The target is an RNA polymerase sigma-70 factor of the ECF subfamily from Paenibacillaceae, a type of protein that directs bacterial RNA polymerase to particular promoters.

Target sequence: MREVRTLLEAAEVVARLREKDESALRYVMDRYGDNLLRTAYLLVKDRQAAEEAVQDTFLQAFRKIAQLNHPDQLHAWLVRIVVNRCRMQQRTWSWRHIFPTLGEKRLLLESDEPGPEEMFFDQWQSGSVSHAIHQLAYNYREVITLYYYHEMPIAEISGQLALNLNTVKARLARGRAQLKDILNREQEARP

Its site is mostly helical, with nonpolar and aromatic side chains bordered by charged and polar ones. The binder is a 91-residue miniprotein.

Starting binder sequence: ERFTARRLMDEYGLDPGTAFLVAIILAILSGEDVDDDDDDDDDDDEDRALLLAALYNTIVGAAEDDDDDDENSPSSRRARAAARRLADLVR

Folding the sequences together gives this model.
């Protein structure tokens, strides 16, 4: 009975999103917002870029909810959108480096400056854990985050990223090897 | 995977970020590879000792960052116990 009730709640939320019910969107943002922000921050390392990716994710979800065929996959579908947004930001990294004003103007054009809460949020999210993960190459951070943070099976990661299974396996193995080296060097550096 | 971040949060009281990194460290220590690779003549004992230290310091350091609690606080004692229990499981 409880599994049936949980499935009915997911179906109801998706149905209301299909009807463009903004209160359903707020519910989804409240329920999944922190998870998606942690995901984005692990991938792009920049807090403002991570917040933009999450904001864009919820806007895309609201516009394109009809593409979700199975309501019980709402969370995985949102993760797919945010990962795709983070990937796009990585492809344009050199443009942002050459034209940093364009990225900064977008953030500064929100005239209501982010309050002190955003600084404290970074402290929670960006401790020693984020520091280690951020030293991984992007393609390794991506599969490590999906596999260990989201607990996705390799077959699902393969579909989410449009990679064959062997590529996912190889990236997981190399990501673990890089993280081992990073952590061991940090331990050797301690007094 | 036997040591998921969810399990570490539920059974060992780790915060989500700590649980995430600890799950990866435990996977490396347990030899949970998707494939064996061609590693020869490495420093597995030294690497293992460093990873066990990383495991301990990750868990205990997270508890010590919770305010100005000292090493005698209940949260610090719980963190040290959790770190020792987890280290023993992968030894």
């Amino acid at each position: 009975m409880r599994e049936v009730r949980t499935l009915l709640e997911a179906a109801e939320v998706v149905a209301r999103l299909r009807e463009k019910d903004e209160s359903a969107l707020r519910y989804v943002m409240d329920r999944y917002g922190d998870n998606l922000l942690r995901t984005a921050y692990l991938l792009v390392k920049d807090r403002q870029a991570a917040e933009e990716a999450v904001q864009d994710t919820f806007l895309q979800a609201f516009r394109k909810i009809a593409q979700l065929n199975h309501p019980d996959q709402l969370h995985a579908w949102l993760v797919r959108i945010v990962v795709n947004r983070c990937r796009m930001q990585q492809r344009t990294w050199s443009w942002r480096h050459i034209f940093p004003t364009l990225g900064e103007k977008r953030l500064l054009l929100e005239s209501d400056e982010p309050g002190p809460e955003e600084m404290f949020f970074d402290q929670w999210q960006s401790g020693s854990v984020s520091h280690a993960i951020h030293q991984l190459a992007y393609n390794y951070r991506e599969v490590i985050t999906l596999y260990y943070y989201h607990e996705m099976p390799i077959a699902e990661i393969s579909g989410q990223l449009a990679l064959n299974l062997n590529t996912v396996k190889a990236r997981l193995a190399r990501g673990r090897a890089q993280l081992k080296d990073i952590l061991n060097r940090e331990q050797e550096a301690r007094p | 995977e036997r040591f998921t971040a969810r399990r570490l949060m539920d059974e060992y009281g780790l915060d989500p970020g700590t649980a995430f990194l600890v799950a990866i460290i435990l996977a490396i220590l347990s030899g949970e590879d998707v494939d064996d690779d061609d590693d020869d003549d490495d420093d597995d004992d030294e690497d293992r000792a460093l990873l066990l230290a990383a495991l301990y310091n990750t868990i205990v350091g997270a508890a010590e960052d919770d305010d100005d609690d000292d090493e005698n606080s209940p949260s610090s004692r719980r963190a040290r116990a959790a770190a020792r229990r987890l280290a023993d499981l992968v030894r």

At the outset, the binder's second helix lies against the target's Leu42, Ile133, Tyr148, Tyr149, Leu179 and Leu183. Its third helix runs past the target's Lys180, Asn184 and Gln187, and its N-terminus sits near the target's Glu151. All structures and outcomes here are computed predictions, and none comes from an experiment. Each variant changes only the binder and is made from, and compared with, the working design, meaning the best one up to that point.

What happens with Leu50Glu/Leu51Trp in the third helix? The modelled interaction gets much weaker. The two leucines together cover the target's Lys180, Leu183, Asn184, Gln187 and Glu188, whereas Glu50 forms a salt bridge with Lys180 and Trp51 rests against only that same lysine. The binder shifts, and the new charge pair seems a poor trade for the lost coverage.

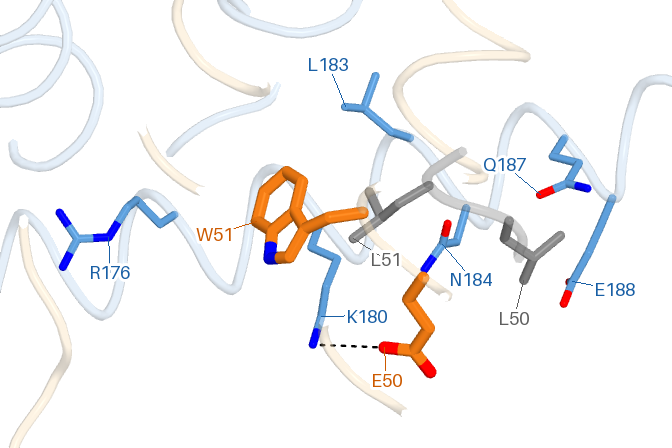
Leu51Trp and Leu50Glu near the target's Lys180, Leu183 and Asn184, with old side chains in gray, new ones in orange and target residues in blue. Throughout, dashed lines are the polar contacts of just the one model drawn; the text counts only contacts that most of the models share.

How does Glu1Met/Phe20Met/Ala23Phe fare? It is a poorer predicted binder. Met1 gives up a hydrogen bond to the target's Tyr147. In the second helix, Phe20 fills a pocket formed by the target's Leu42, Ile133, Ile144, Thr145, Tyr148 and Tyr149, and Met20 no longer reaches Thr145 or Tyr148. Phe23 leans on Tyr148, but the binder's Ala27 loses that ring. Any of these differences could contribute.

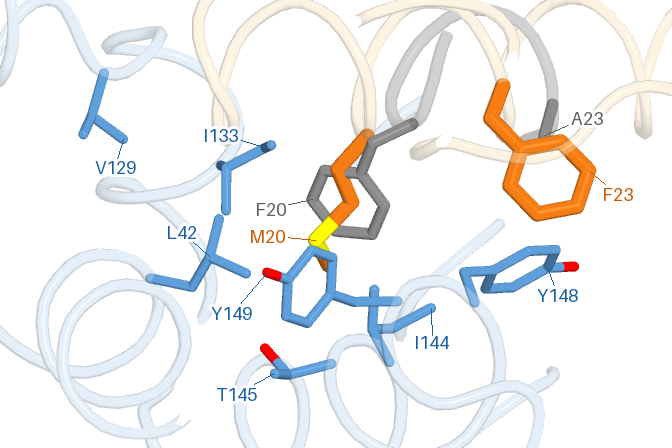
Phe20Met and Ala23Phe with the target's Leu42, Ile133, Tyr148 and Tyr149.

What does Asp47Tyr/Leu50Ile do in the third helix? It is predicted to be strongly deleterious, and the binder cannot be placed reliably. Tyrosine cannot keep Asp47's salt bridge to the target's Lys180, and isoleucine reshapes the surface facing Asn184, Gln187 and Glu188. Which matters more is unknown.

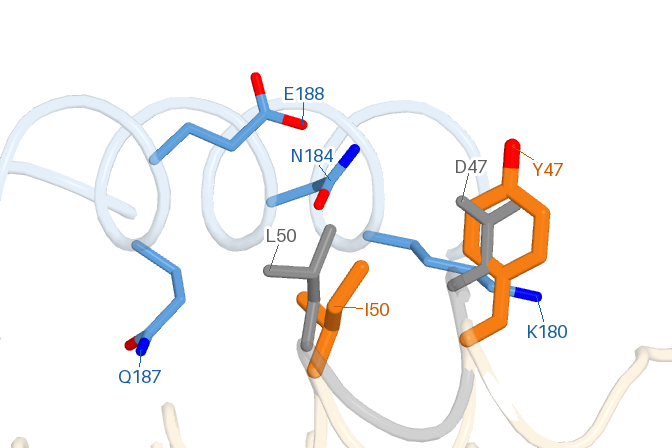
Leu50Ile and Asp47Tyr beside the target's Lys180, Asn184, Gln187 and Glu188.

What follows from Thr4Ser/Phe20Thr/Leu51Gln? This is a much poorer predicted binder, with no dependable docked arrangement. Thr4 normally touches the target's Glu151, while Phe20 and Leu51 supply broad nonpolar contacts. Making both of those polar plausibly removes much of the surface that holds the binder in place.

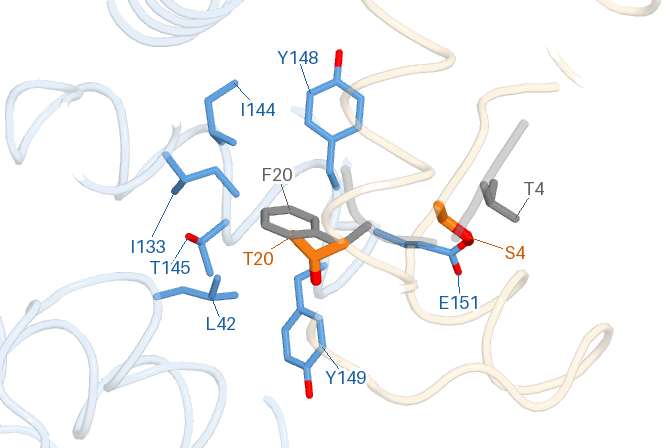
Phe20Thr and Thr4Ser with the target's Ile133, Tyr148, Tyr149 and Glu151.

Where does Ala5Lys/Phe20Leu/Asp47Ser leave the design? The combination is predicted to be about neutral, and the working design stays. In the first helix, Lys5 reaches the target's Tyr149 and makes a backbone hydrogen bond with Glu151, which alanine only grazes. Leu20 leaves the target's Leu42, Ile133, Ile144 and Thr145 but keeps both tyrosines and meets Val129. Ser47 trades the Lys180 salt bridge for a hydrogen bond to the target's Asn184. Gains may offset losses, and neither the ring nor the salt bridge is indispensable in this setting.

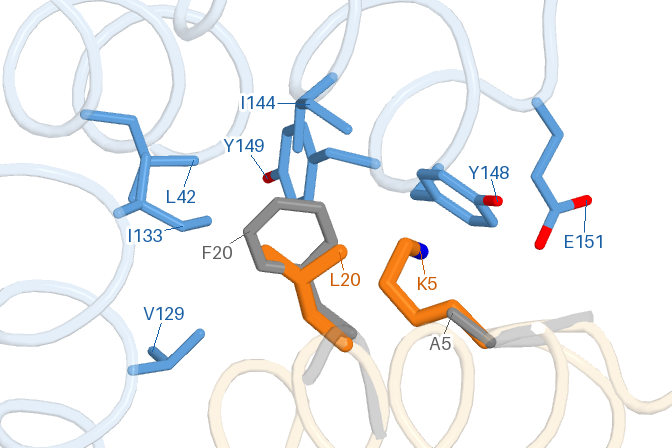
Phe20Leu and Ala5Lys near the target's Val129, Tyr148, Tyr149 and Glu151.

What is the effect of Ile24Ser/Ala53Glu? The modelled interaction gets far weaker, and the binder's position becomes uncertain. Ile24, in the second helix, sits against the target's Tyr148 and Leu179, a greasy environment ill suited to a small hydroxyl side chain. Glu53 also puts a charge where alanine meets the target's Gln187, so the cause may be shared.

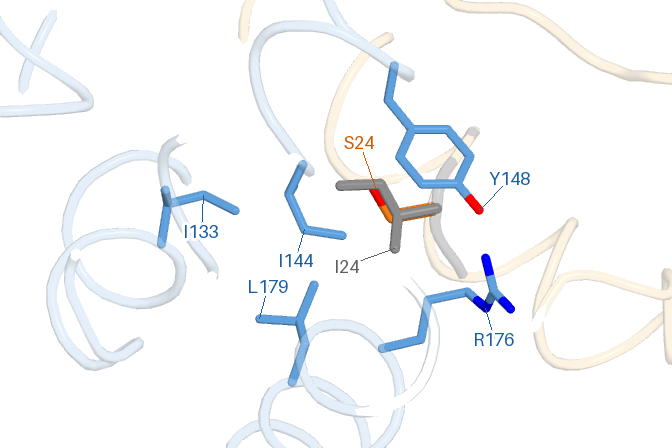
Ile24Ser, with the variant laid onto the earlier design's pose, near the target's Tyr148 and Leu179.

How does Ile24Ala/Asp45Glu/Asp47Ser compare? It is a far poorer predicted binder. Ala24 still touches the target's Tyr148 but falls short of Leu179, although the binder's Leu21 picks up that contact. Position 45 has no lasting partner before or after, and Ser47 again bonds to the target's Asn184. Since Ser47 also appears in a neutral variant, lost bulk at position 24 is the likeliest explanation.

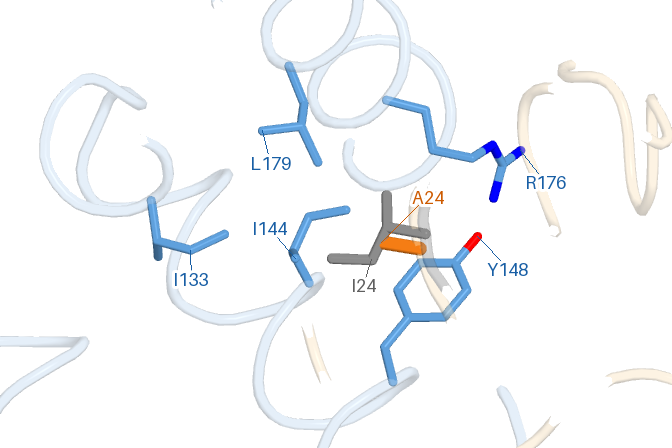
Ile24Ala with the target's Ile133, Ile144, Tyr148 and Leu179.

What comes of Phe20Tyr/Glu32Asp/Leu50Ile? The set is predicted to be highly deleterious. Tyr20 gains a hydrogen bond to the target's Thr145 but loses Ile144. In a loop, Asp32 drops a faint contact with the target's Arg176, and Ile50 no longer meets Glu188. The binder's Ile28 and Leu51 also slip off the target's Lys180 and Leu183, respectively, suggesting a looser fit overall.

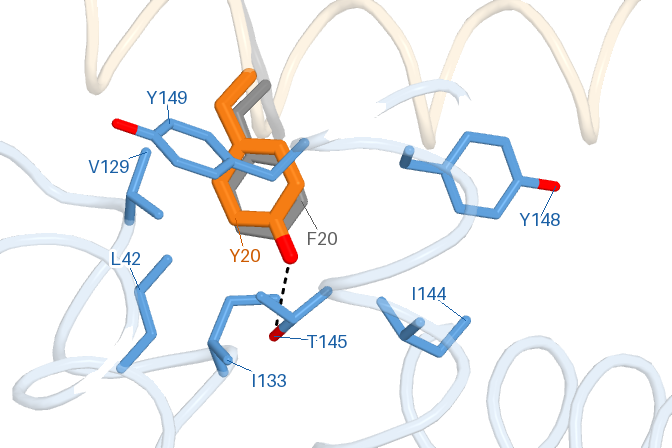
Phe20Tyr among the target's Leu42, Ile144, Thr145, Tyr148 and Tyr149.

What does Ala5Asn/Ile28Glu bring? The modelled interaction gets weaker. Asn5 adds hydrogen bonds to the backbone of the target's Tyr148 and Tyr149, plus a backbone bond with Glu151. Glu28, in the second helix, replaces isoleucine's contacts with the target's Arg176 and Lys180 by a salt bridge to Arg176, and the binder's Leu51 loses Leu183. The long hydrocarbon stems of arginine and lysine may be better served here by a nonpolar neighbor.

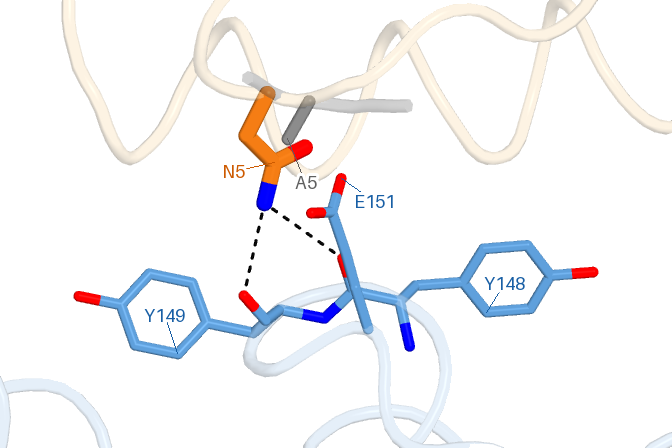
Ala5Asn beside the target's Tyr148, Tyr149 and Glu151.

How does the design respond to Arg6Asn/Ile25Ser? It becomes a much poorer predicted binder. Asn6, in the first helix, still hydrogen-bonds to the target's Glu151, and the binder's Arg2 and Thr4 gain bonds nearby. Ser25, however, only brushes the target's Leu183, which isoleucine covers, and the binder's Leu51 loses Lys180. The nonpolar losses probably outweigh the polar gains.

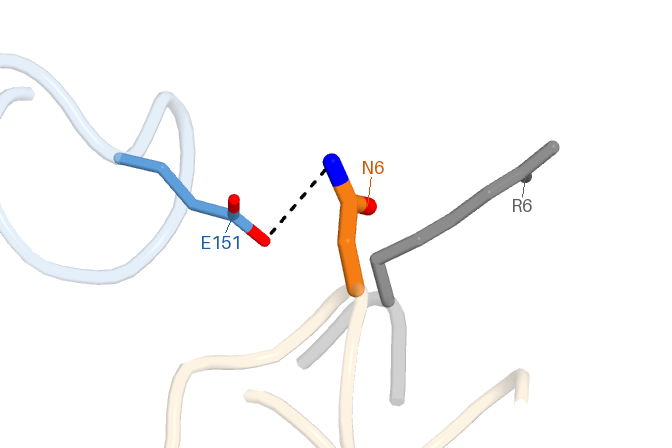
Arg6Asn next to the target's Glu151.

What happens with Gly17Leu/Val34Leu/Asp65Arg? The modelled interaction gets stronger, and this variant becomes the working design. Gly17, in the second helix, only skims the target's Val129, whereas Leu17 settles against Arg38, Leu42 and Trp124. Leu34 makes no persistent contact from its loop, and Arg65, in the third helix, lightly touches the target's Ser126 to Ser128. Leu17 is the most plausible contributor, as it adds nonpolar contact and suits a helix better than glycine, though it is not tested alone.

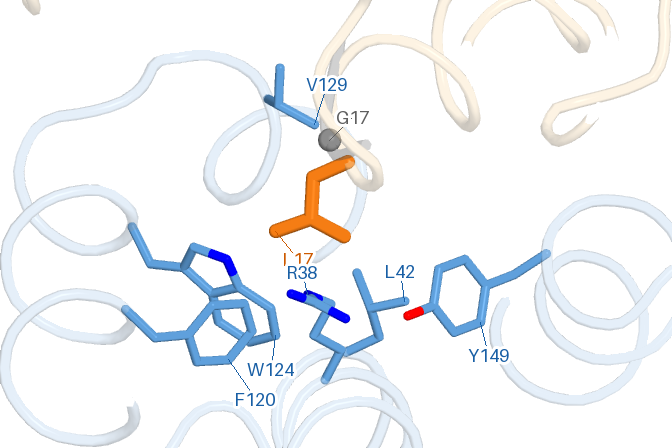
Gly17Leu with the target's Arg38, Leu42, Trp124 and Val129.

What does Phe20Leu/Asp47Ser/Ala54Phe do? It is predicted to be severely deleterious, leaving no trustworthy model of the complex. Leu20 and Ser47 are tolerated earlier, which points to Phe54: a large ring may not fit where the third helix's alanine meets the target's Gln187. That is uncertain, because Lys5 is now absent and the working design differs.

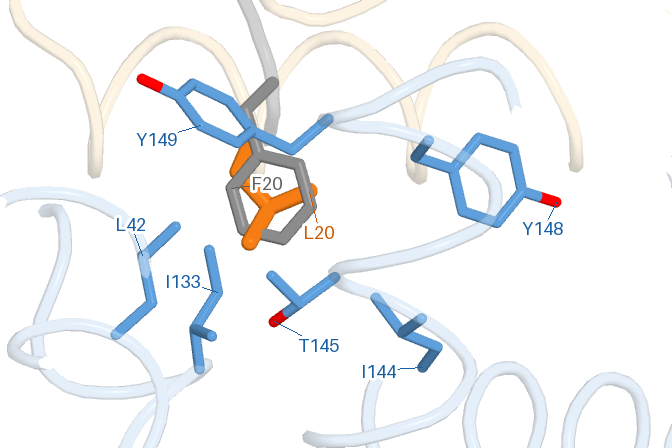
Phe20Leu among the target's Leu42, Ile133, Ile144, Tyr148 and Tyr149.

How does Leu17Val/Phe20Arg/Arg65Lys turn out? The result is a far poorer predicted binder that finds no reliable placement. Valine shortens the side chain reaching the target's Arg38, Leu42 and Trp124, and lysine alters only a marginal contact. Arg20 would bring a charge into a largely nonpolar pocket, probably the costliest of the changes.

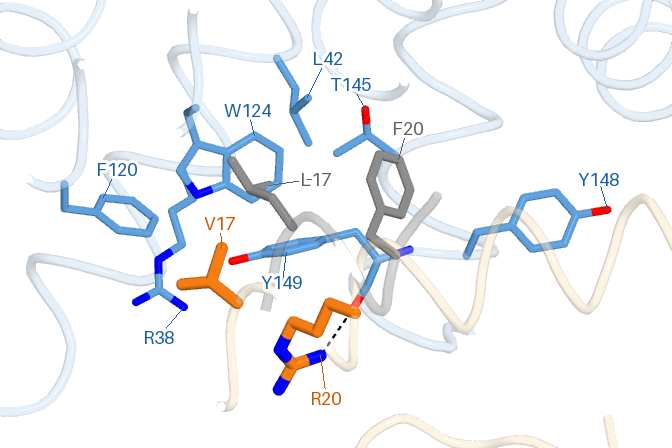
Phe20Arg and Leu17Val near the target's Leu42, Trp124, Tyr148 and Tyr149.

What is the outcome of Phe20Ala/Leu50Met/Arg65Asp? The modelled interaction gets much weaker. Of the target's pocket residues, Ala20 retains only Tyr149. Met50 keeps leucine's partners and adds the target's Gln187, and Asp65 meets Gln123. The binder moves, with its Ile24 leaving the target's Leu179 for Ile144, perhaps in response to the emptied pocket.

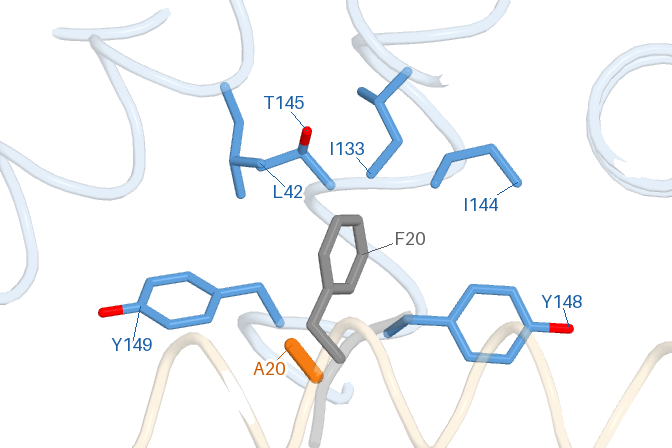
Phe20Ala with the target's Leu42, Ile133, Ile144, Tyr148 and Tyr149.

What follows from Asp43Leu/Ser76Val? The pair is predicted to be beneficial and is carried forward into the working design. Asp43, in an acidic loop, has no stable partner, while Leu43 lies against the target's Lys180. Position 76, in the fourth helix, makes no steady contact either way. The binder's Glu32 also gains a salt bridge and backbone hydrogen bond with the target's Arg176, and a hydrogen bond to Tyr147. The loop may be better seated, though an indirect effect of Val76 is possible.

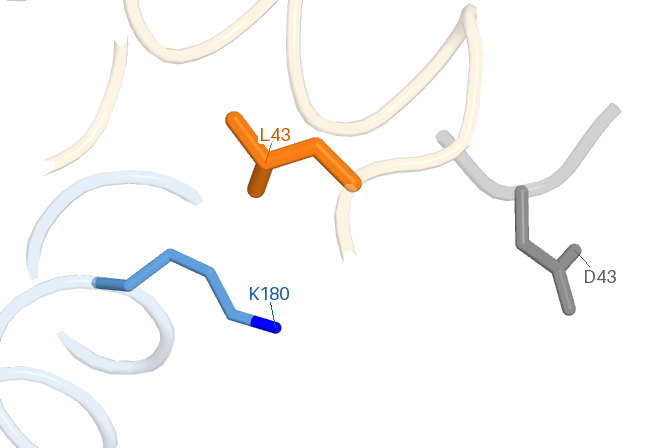
Asp43Leu beside the target's Lys180, with the old binder laid onto the new pose.

How does Asp41Ile/Asp47Glu fare? The modelled interaction stays about the same, so the working design is kept. Ile41 gives a previously unengaged loop position a contact with the target's Arg176. Glu47 preserves the Lys180 salt bridge but loses the hydrogen bond to the target's Asn184 and approaches the like-charged Asp181. These effects may cancel.

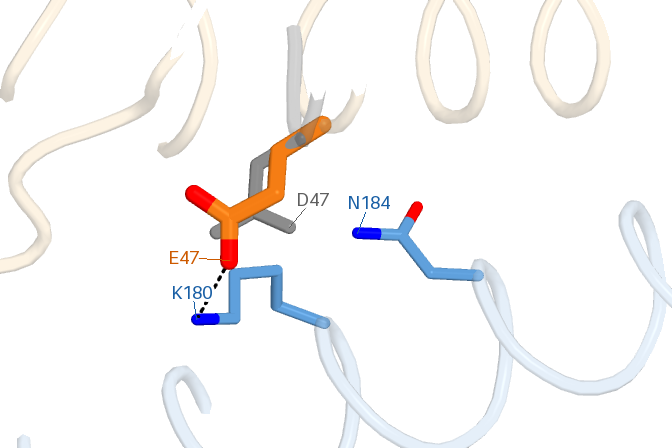
Asp47Glu with the target's Lys180 and Asn184.

What does Ala5Lys/Asp40Pro bring? It is predicted to be roughly neutral and is not kept. Lys5 again lies along the target's Tyr149, hydrogen-bonding to its backbone and making a backbone bond with Glu151. Loop position 40 has no consistent partner as either residue. The contacts do not explain why the added bonds yield no gain.

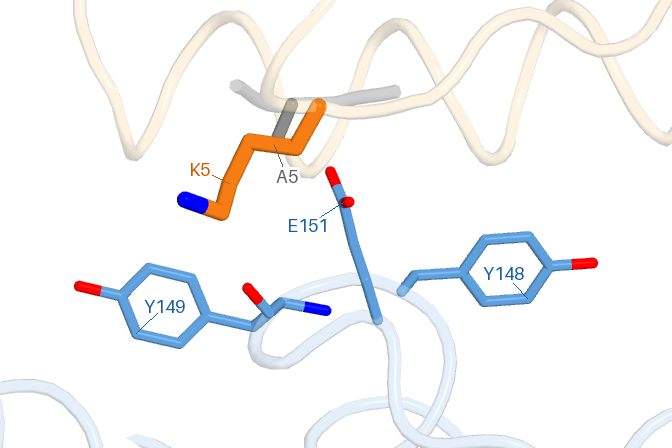
Ala5Lys near the target's Tyr148, Tyr149 and Glu151.

What comes of Arg6Tyr/Pro16Lys/Ala54Tyr? This variant is a much poorer predicted binder. Tyr6 keeps a backbone bond with the target's Glu151 but loses the salt bridge. Lys16, in the second helix, leaves the target's Arg38 for Tyr149, and Tyr54 leaves Gln187 for Ser128, Val129 and Leu183. The binder's Leu17 and Phe20 lose Arg38 and Thr145, respectively, so the larger side chains may disturb the established fit.

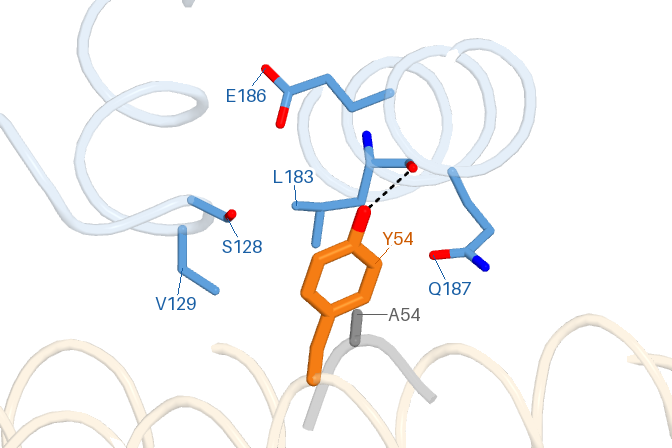
Ala54Tyr among the target's Ser128, Val129, Leu183 and Gln187.

The best design overall combines Gly17Leu/Val34Leu/Asp65Arg with Asp43Leu/Ser76Val. It is a better predicted binder than the start, and its interface is modelled with confidence. Its Leu34 now rests against the target's Tyr147, Leu172 and Arg176.

Final binder sequence: ERFTARRLMDEYGLDPLTAFLVAIILAILSGEDLDDDDDDDDLDDEDRALLLAALYNTIVGAAERDDDDDENSPSVRRARAAARRLADLVR

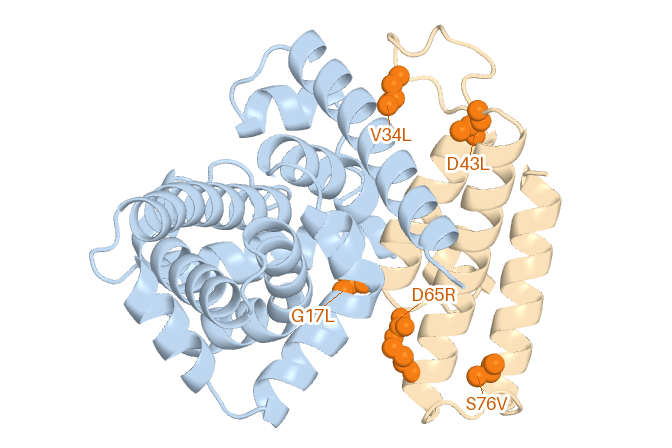
The whole final complex, with the target in pale blue, the binder in pale orange and side chains that differ from the start as orange spheres.

For this target, the predictions favor a well-filled nonpolar face on the binder's second helix, although every inference rests on changes made in combination. Position 20 suits phenylalanine in the target's pocket around Ile133, Tyr148 and Tyr149, with leucine tolerated in one setting. Leucine at 17 covers the target's Arg38 and Leu42, and isoleucines at 24, 25 and 28 cover Leu179, Leu183 and the side chains of Arg176 and Lys180.

Along the third helix, the predictions favor leucines at 50 and 51 and a small residue at 54, facing the target's Lys180 to Glu188 stretch. At the edges, the best design has Leu43 and Asp47 against the target's Lys180, Glu32 paired with Arg176, and Arg6 paired with Glu151. The changes to avoid are small, polar or charged replacements in the nonpolar core, aromatic rings at 54, and trades of close nonpolar contact for extra hydrogen bonds or salt bridges.